# Binding a loop and helix surface on bis(5'-adenosyl)-triphosphatase

The site on this bis(5'-adenosyl)-triphosphatase, from leotiomyceta, poses a problem of mixed chemistry. Proline-rich loops lie beside a helix whose aromatic and methionine side chains are interspersed with charges, and a binder has to fit both surfaces at once. All structures and changes in binding described here are computed by a model, and none is measured.

Target sequence: MALIPKKPVYFGPFLVTSQVFFMTSLSFALVNLKPLLPGHVLVSPIRNVPRVSDLTPDEIADLFITVRRVGRMVERVFKSSSLNIAIQDGVDAGQSVPHVHAHIIPRRRGDLDHKGGSDAIYGMLDGDEGDIAKHMWQKMEGRSRTKFPAVDNDSRMPRSDEEMREEAEMLAKEMEKEPLD

Starting minibinder, 63 residues: SDLNLSDLDDSMSDEQLPFKFFQLIHEEIMKEFPDLDESEYDEQFAKFFEKNKDEFKEFLKKR

Predicted structure:
């Protein structure tokens, strides 16, 4: 079973090998540290470049074929009816991790009614990526002391490495069920 | 082997600058050590972080 990559995989500067659930020769898909909704995953090119315009035509094509395949899988697995597929291309568009990535977010009618409606997703997406750097910084400064989870007032909590690995393993098996293109 | 913080840009927000700092560390590690395993990468990242974090904090304070 080749569900876990053999070489380290990086999302920007972050080691994410245990989060990866699907990989082609040019792209990879990974589970999120802080998913906005169930099934929120990312697809990135393997080459660590910050902008869509940096991608070769083969990389662009592979990325969106991968997005399509992953999107079909999460829509099925998370019993959704629609997807948001979004790329924040550049810092002024809200990109924090300087590595091209497409968000895939499964959607259902009424999924954000408790937050003011379906358009709430855009404000949530805007705030999402900043937490990764804060999490990493805290992890680095805390290396010499006993680790206790810090709980912020943020209603979304980072998932543990174990939780992410378990979801990645499950989604890797689900990807095997997708028809070949 | 020296991290070059001159690539940090004053126009970036306080939320974006840590990502750029981490990316500079990543790029320097990959330049010097392109074939590390995961534990070796984590060791090098921690080493570069400790060596450079005070200079980065000084950059943030001067804004």
């Amino acid at each position: 079973m080749a569900l876990i990559p053999k070489k380290p995989v990086y999302f920007g500067p972050f080691l994410v090998t245990s989060q990866v659930f699907f990989m082609t020769s040019l792209s990879f898909a990974l589970v999120n540290l802080k998913p906005l909704l169930p099934g929120h995953v990312l697809v990135s090119p393997i080459r660590n470049v910050p902008r869509v315009s940096d991608l070769t035509p083969d990389e662009i094509a592979d990325l969106f074929i991968t997005v399509r395949r992953v999107g079909r899988m999460v829509e099925r697995v998370f019993k959704s009816s629609s997807l948001n597929i979004a790329i924040q291309d550049g810092v002024d568009a809200g990109q924090s991790v300087p590595h091209v990535h497409a968000h895939i977010i499964p959607r259902r009618r009424g999924d954000l009614d408790h937050k003011g409606g379906s358009d709430a997703i855009y404000g949530m997406l805007d705030g999402d990526e900043g937490d990764i750097a804060k999490h990493m910084w805290q992890k680095m400064e805390g290396r010499s002391r006993t680790k206790f989870p810090a709980v912020d007032n943020d209603s979304r909590m980072p998932r543990s490495d174990e939780e992410m690995r378990e979801e990645a393993e499950m989604l890797a098996k689900e990807m095997e069920k997708e028809p070949l293109d | 082997s020296d991290l070059n913080l001159s690539d940090l840009d004053d126009s970036m927000s306080d939320e974006q600058l840590p990502f750029k700092f981490f990316q500079l560390i990543h790029e320097e590690i990959m330049k010097e050590f392109p074939d590390l395993d995961e534990s070796e990468y984590d060791e090098q990242f921690a080493k570069f972080f400790e060596k450079n974090k005070d200079e980065f904090k000084e950059f943030l304070k001067k804004r």

The binder meets the site with two helices. Each mutant is made from, and compared with, the best design so far, called the template. Mutations always refer to the binder.

## The target's N-terminal loop and Met140 patch

Next to the template, the mutant carrying His26→Arg, Asp37→Arg, Glu38→Asp and Ala46→Phe is predicted to bind far worse. In the template, His26 rests against target Tyr10 and Pro13, Glu38 hydrogen-bonds to target Thr17, and the other two positions are peripheral. The shorter aspartate may not reach that threonine, but the mutant cannot be placed reliably, so its contacts are unknown.

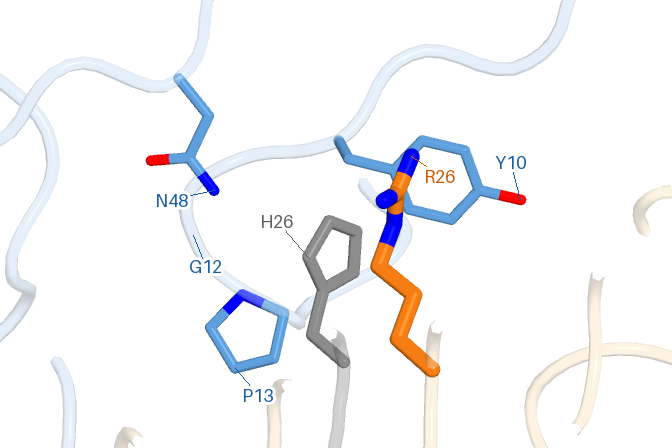
His26→Arg, with the old side chain in gray, the new one in orange, and target Tyr10, Gly12, Pro13 and Asn48 in blue. In every panel, a dashed line is a polar contact in that particular model; the discussion ignores those that don't recur across predictions.

Predicted binding after Gln16→His and Gln23→Met, both in helix 1, is far worse than the template's. The glutamines hydrogen-bond to the target's Val91 backbone and Asn48, respectively. Their replacements still touch the loops but form neither bond, and the new packing apparently fails to compensate.

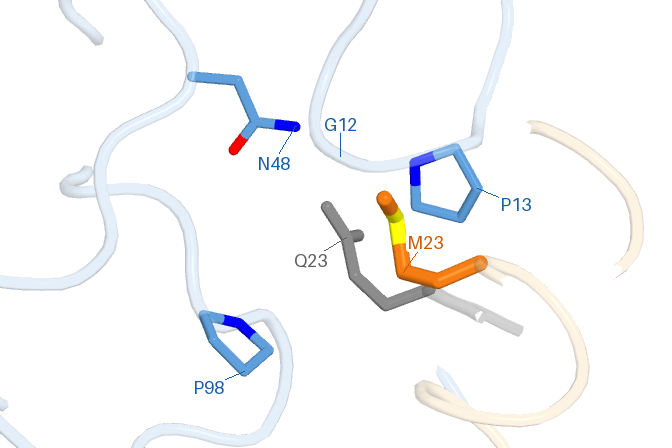
Gln23→Met beside target Gly12, Pro13, Asn48 and Pro98.

Per the model, combining Leu36→Ile, Tyr41→Glu, Phe49→Pro and Glu50→Asp probably impairs recognition severely. Binder Tyr41 ordinarily bonds to the backbone of target Pro13, while Phe49 covers target Trp137, Met140 and Glu141. No dependable complex emerges, plausibly because both rings are gone and proline disrupts helix 2.

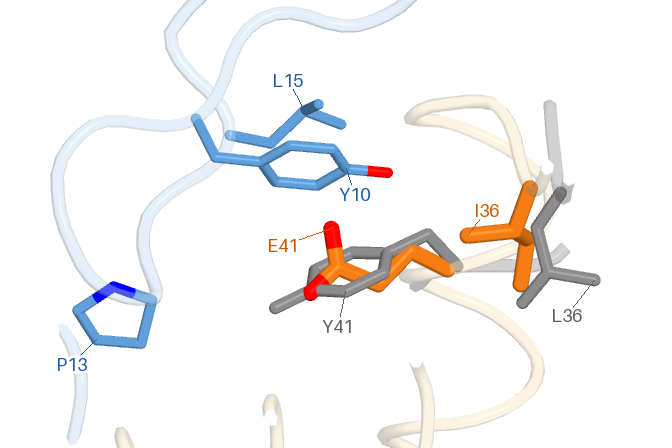
Tyr41→Glu and Leu36→Ile, overlaid on the template's pose, with target Tyr10, Pro13 and Leu15.

Against the target, Phe45→Met with Phe49→Ser makes for a far worse predicted binder. Met45 gives up the ring's contacts with target Met136 and Met140, Ser49 finds no lasting partner, and the binder shifts. These helix 2 phenylalanines seem to supply the nonpolar bulk that seats it against the target helix.

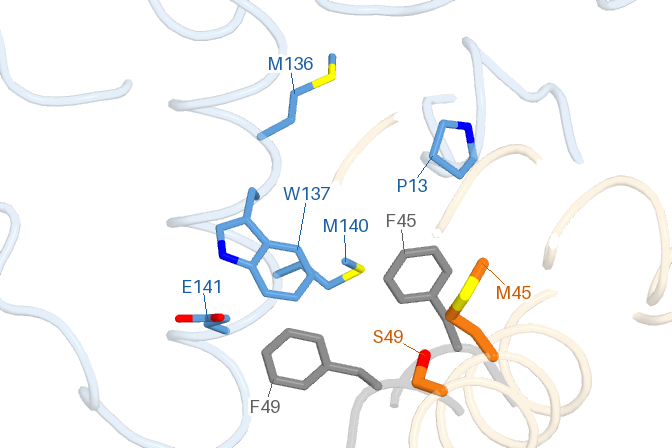
Phe45→Met and Phe49→Ser near target Met136, Trp137, Met140 and Glu141.

Compared with the template, the Glu38→Arg and Phe49→Asn mutant is expected to bind far worse. One mutation reverses a charge beside target Pro8, Leu15 and Thr17, and the other puts a small amide where a ring meets target Trp137. Either could be costly, and the modelled arrangement is too uncertain to distinguish them.

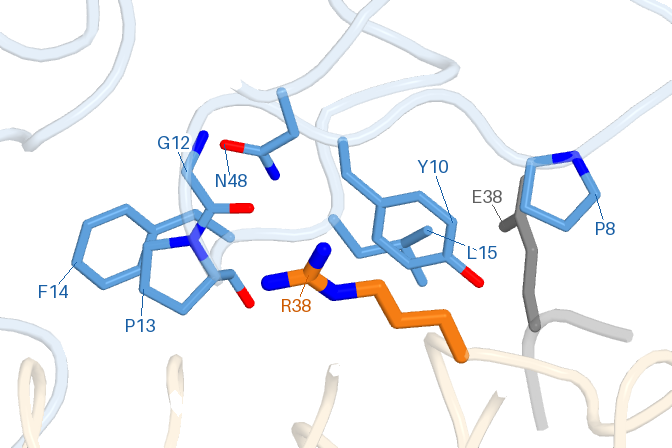
Glu38→Arg, overlaid on the template's pose, near target Pro8, Tyr10, Pro13 and Leu15.

Computed binding after Gln23→Ser and Glu50→Tyr falls far below the template's. Tyr50 gains packing and a backbone hydrogen bond at target Met140, but the short Ser23 only grazes the loop. Hydrogen bonds to target Asn48 and Val91 disappear, which may outweigh the gain.

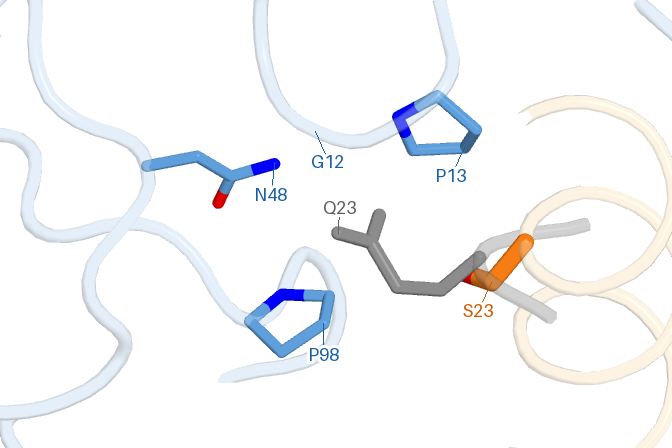
Gln23→Ser with target Gly12, Pro13, Asn48 and Pro98.

According to the model, Asp37→Tyr with Phe45→Leu probably weakens recognition greatly. Binder loop position 37 stays marginal, whereas Leu45 keeps target Met140 but loses Met136. Binder Gln16 and Gln23 also lose their hydrogen bonds. As with methionine, hydrophobicity at position 45 appears insufficient without the ring's size and shape.

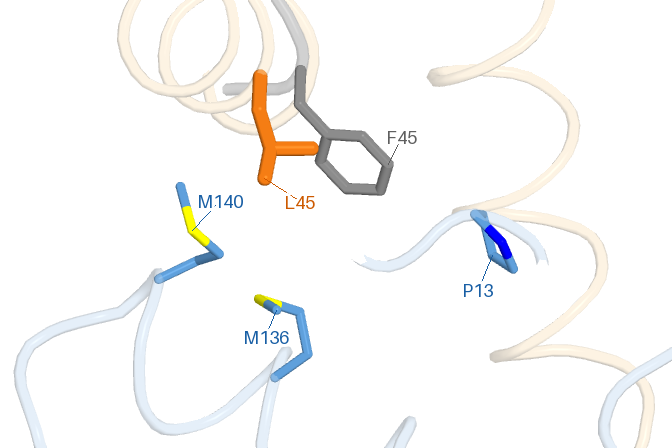
Phe45→Leu beside target Pro13, Met136 and Met140.

## The surface around target Pro13

Together, Asp14→Glu, Phe19→Met, His26→Arg and Leu36→Pro make for a better predicted binder, which becomes the template. In helix 1, Met19 retains target Phe14, Val97 and Ala133, releases Ser96, Glu129, Gly130 and Ile132, and picks up Pro13 and Pro98. A flexible thioether may fit between these loops more easily than a rigid ring. Arg26 still lies against target Tyr10 and Pro13 without histidine's bond to Asn48, while Glu14 and Pro36 make little or no contact.

Elsewhere, binder Asp42 forms a salt bridge with target Arg143, Phe45 reaches target Phe14, and Lys53 meets target Trp137, although Gln16 and Gln23 lose their hydrogen bonds. No single mutation can take the credit.

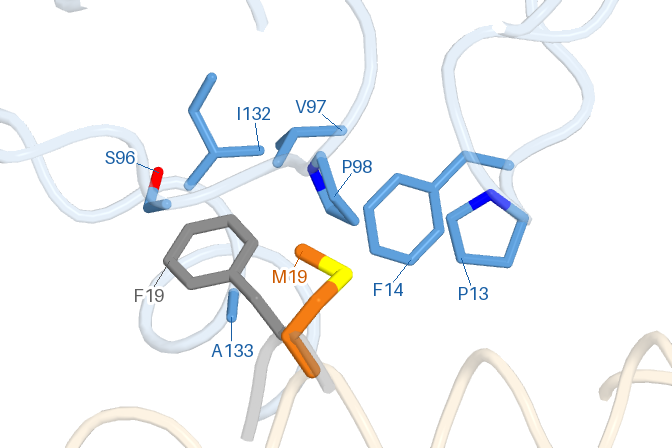
Phe19→Met among target Pro13, Phe14, Val97, Pro98 and Ala133.

Next to this new template, the Tyr41→Glu and Lys53→Gln mutant is predicted to bind far worse. Tyr41 lies across target Tyr10 and Leu15 and bonds to the Pro13 backbone, whereas glutamate offers only a hydrogen bond to Tyr10. Gln53 similarly exchanges target Trp137 for a bond to Ser144. These polar contacts seem poor substitutes for the lost packing.

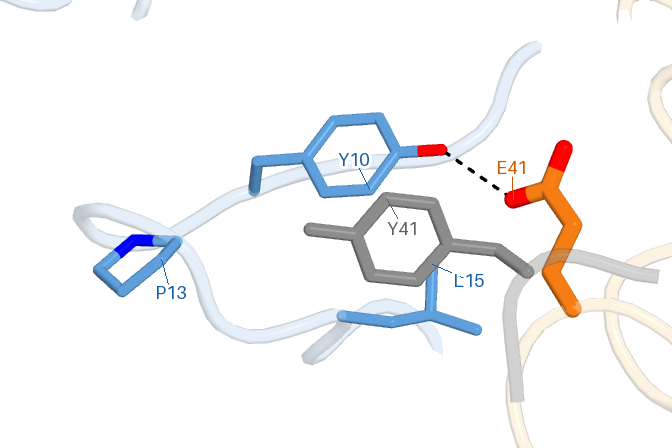
Tyr41→Glu with target Tyr10, Pro13 and Leu15.

Modelled binding after Phe22→Tyr, Gln23→Phe, Glu50→Met and Phe56→Met is worse than the template's. Tyr22 adds hydrogen bonding to the target backbone at Ala133 and Trp137, Phe23 spreads over the loops, Met50 meets target Ser144, and Met56 keeps target Trp137. The contacts do not readily explain the decline, though position 22 loses its packing against that tryptophan.

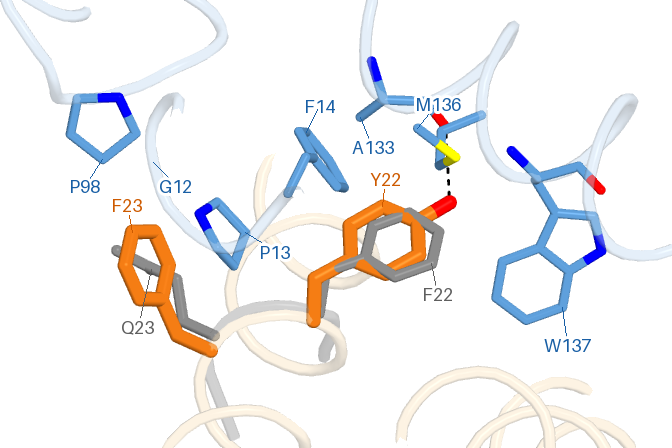
Phe22→Tyr and Gln23→Phe near target Pro13, Phe14, Pro98, Ala133 and Trp137.

Per the model, the set Met12→Leu, Glu15→Gly, Gln16→His and Gln23→Met probably impairs recognition severely. Leu12 and Gly15 make little or no contact, while His16 extends from target Val91 to Gln95 and Pro98, and Met23 adds target Gly12. The binder moves, however, parting Met19 from target Val97 and Phe21 from target Trp137. The extra loop contacts may come at the expense of central packing.

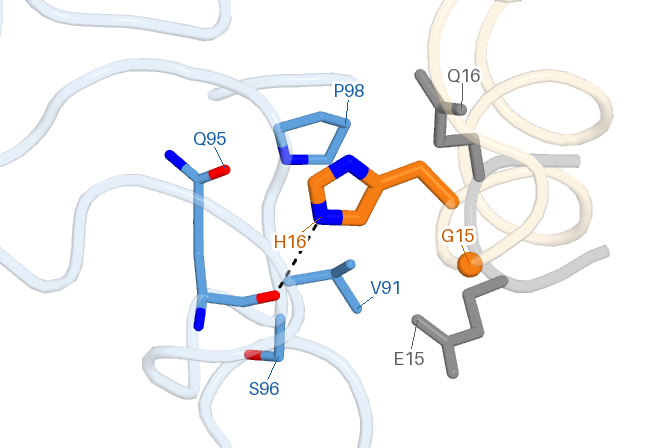
Gln16→His and Glu15→Gly, with the template overlaid on the new pose, near target Val91, Gln95, Ser96 and Pro98.

## The helical face around target Trp137

Against the target, Glu38→Arg, Glu50→Gln, Lys53→Asn and Phe56→Pro make for a far worse binder in the prediction. Template residues Lys53 and Phe56 both lean on target Trp137. Replacing them, putting proline into helix 2 and reversing the charge at position 38 could each contribute, but no trustworthy complex is available to show how.

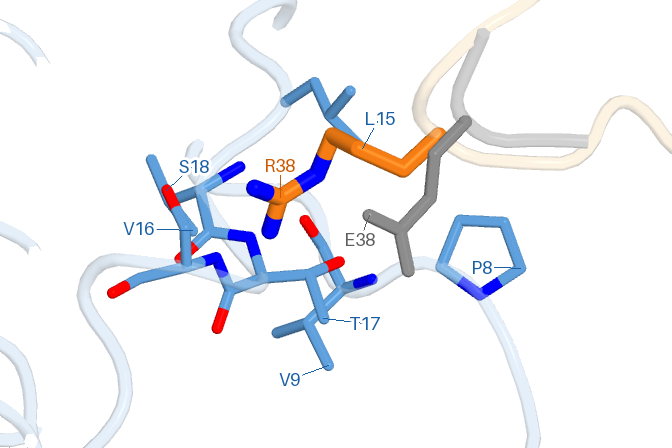
Glu38→Arg, overlaid on the template's pose, beside target Pro8, Leu15 and Thr17.

Relative to the template, the Pro18→Val, Phe49→Ser, Lys53→Phe and Phe56→Arg mutant is expected to bind far worse. Val18 reaches target Trp137 and Arg56 pairs with target Glu141, but positions 49, 53 and 56 all leave the tryptophan. The binder shifts, bringing its Glu15 near the like charge of target Asp131. A salt bridge apparently cannot replace this nonpolar cluster.

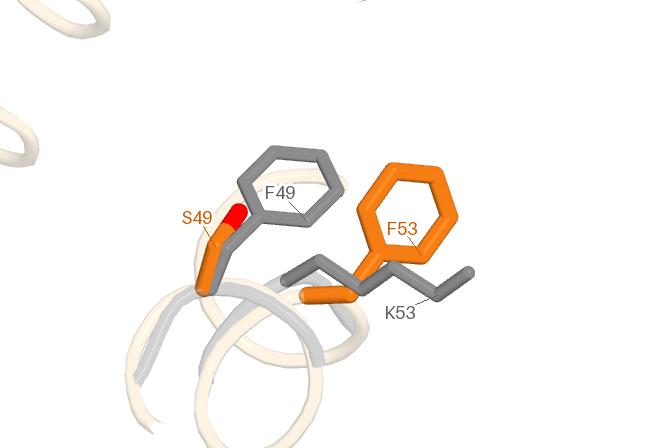
Phe49→Ser and Lys53→Phe, with the template overlaid on the new pose.

Predicted binding after Glu15→Gly and Pro18→Ile is better than the template's, and both mutations are carried forward. Where proline only brushes target Ala133, Ile18 settles against Ala133, Lys134 and Trp137. Binder Glu14 now forms a salt bridge with target Lys134, and Phe22 trades target Ala133 for Met140. The branched side chain plausibly fills space beside the tryptophan, while glycine may allow a closer approach by removing an acid near target Asp131. Their contributions cannot be separated.

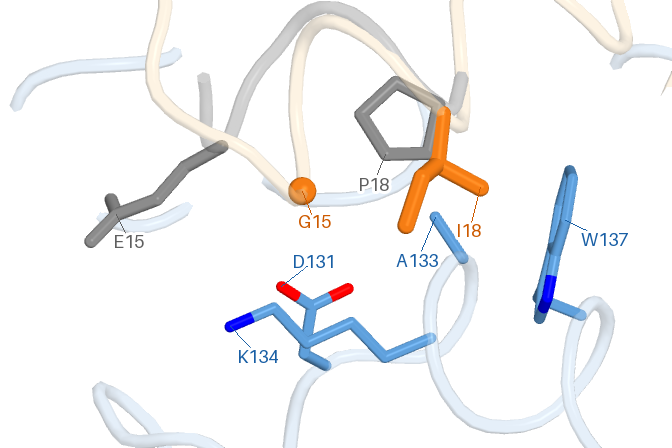
Pro18→Ile and Glu15→Gly with target Asp131, Ala133, Lys134 and Trp137.

In the model, combining Phe21→Met, Glu50→Arg, Phe56→Asn and Lys57→Glu probably impairs recognition. Met21 preserves contact with target Trp137, Asn56 loses it, and position 50 remains uninvolved. Glu57 turns a salt bridge with target Glu141 into a meeting of like charges, perhaps partly offset when binder Lys53 takes over the bridge.

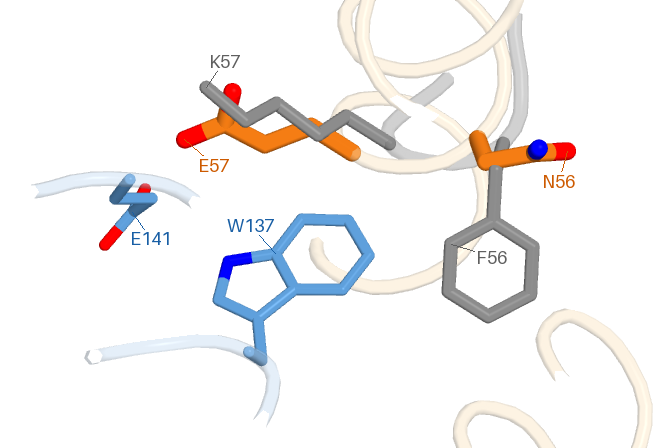
Lys57→Glu and Phe56→Asn beside target Trp137 and Glu141.

Ile18→Asp with Gln23→His makes for a worse predicted binder. His23 sits more closely against target Pro13 and Pro98, but Asp18 merely skims the surface that isoleucine covers, and binder Glu14 loses its bridge to target Lys134. Despite that nearby lysine, position 18 seems better served by hydrocarbon than by an acid.

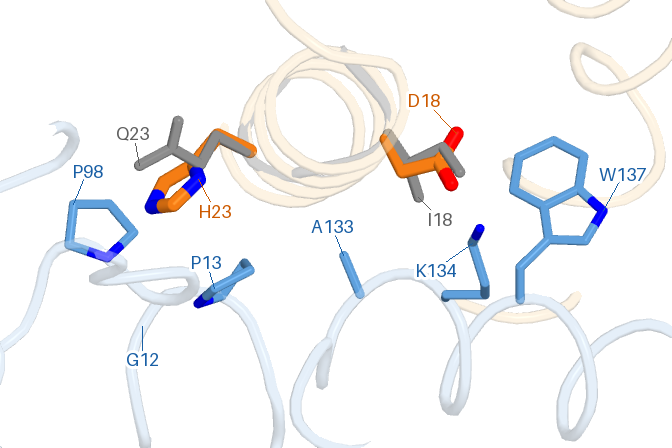
Ile18→Asp and Gln23→His near target Pro13, Pro98, Ala133, Lys134 and Trp137.

## The span from target helix to loop

Next to the template, the Gln16→Ile, Ile18→Met, Glu38→Leu and Glu50→Gln mutant is computed to bind far worse. Positions 16 and 50 have little contact to lose, whereas Ile18 engages the target helix and Glu38 the target's Pro8, Leu15 and Thr17. Changes at these latter positions are the likelier cause, although the mutant's placement is unresolved.

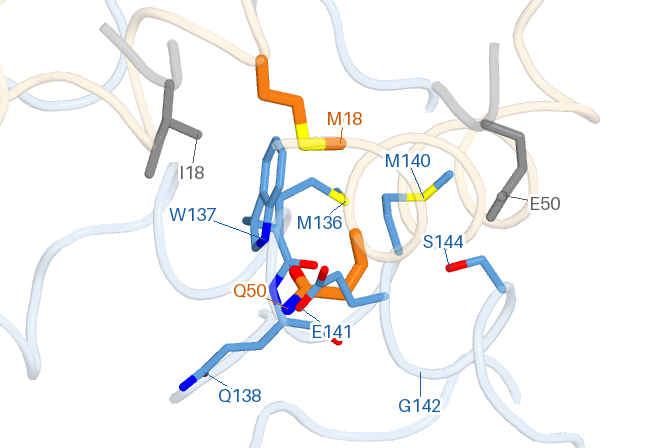
Ile18→Met and Glu50→Gln, overlaid on the template's pose, near target Trp137, Met140, Glu141 and Ser144.

Expected binding after Phe22→Leu, Gln23→Ala, Glu38→Arg and Ala46→Ser is far worse than the template's. Binder Phe22 links target Pro13 and Phe14 to Met136, Trp137 and Met140, while positions 23 and 46 are marginal. Leucine may be too small for that span, but this mutant, like every other altered at Glu38, yields no reliable complex to inspect.

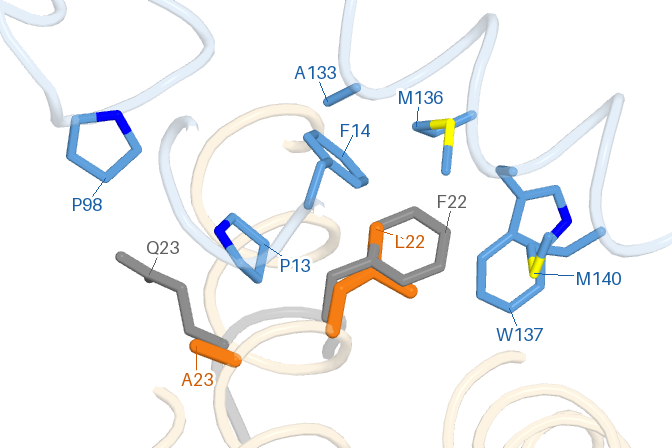
Phe22→Leu and Gln23→Ala among target Pro13, Phe14, Met136, Trp137 and Met140.

## The interface as a whole

The best design carries Asp14→Glu, Glu15→Gly, Pro18→Ile, Phe19→Met, His26→Arg and Leu36→Pro. It is predicted to bind far better than the starting minibinder, with a confidently modelled interface.

Final sequence: SDLNLSDLDDSMSEGQLIMKFFQLIREEIMKEFPDPDESEYDEQFAKFFEKNKDEFKEFLKKR

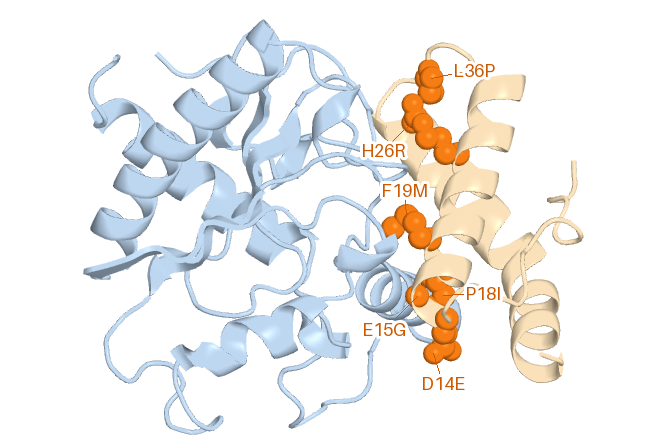
The final complex, with the target in pale blue, the binder in pale orange, and side chains that differ from the start as orange spheres.

The predictions favor a binder that surrounds target Trp137 with nonpolar surface, supplied by Ile18, the rings of Phe21, Phe22, Phe49 and Phe56, and the long side chains of Lys53 and Lys57. Phenylalanines at binder positions 22 and 45 connect the target's helix to its loop, with flexible Met19 alongside. Against that loop, the favored binder residues are Tyr41, for both packing and hydrogen bonding, Glu38 and Arg26. Complementary charges border the patch, with binder Glu14 facing target Lys134 and binder Lys57 facing target Glu141, and a small residue at position 15 appears useful beside Ile18.

Because the mutations come in groups, these preferences remain inferences. The predictions disfavor replacing the rings at binder positions 41, 45, 49 and 56, altering Glu38, putting proline within helix 2, and placing acids at positions 18 or 57. They also weigh against gaining peripheral hydrogen bonds at the cost of central packing.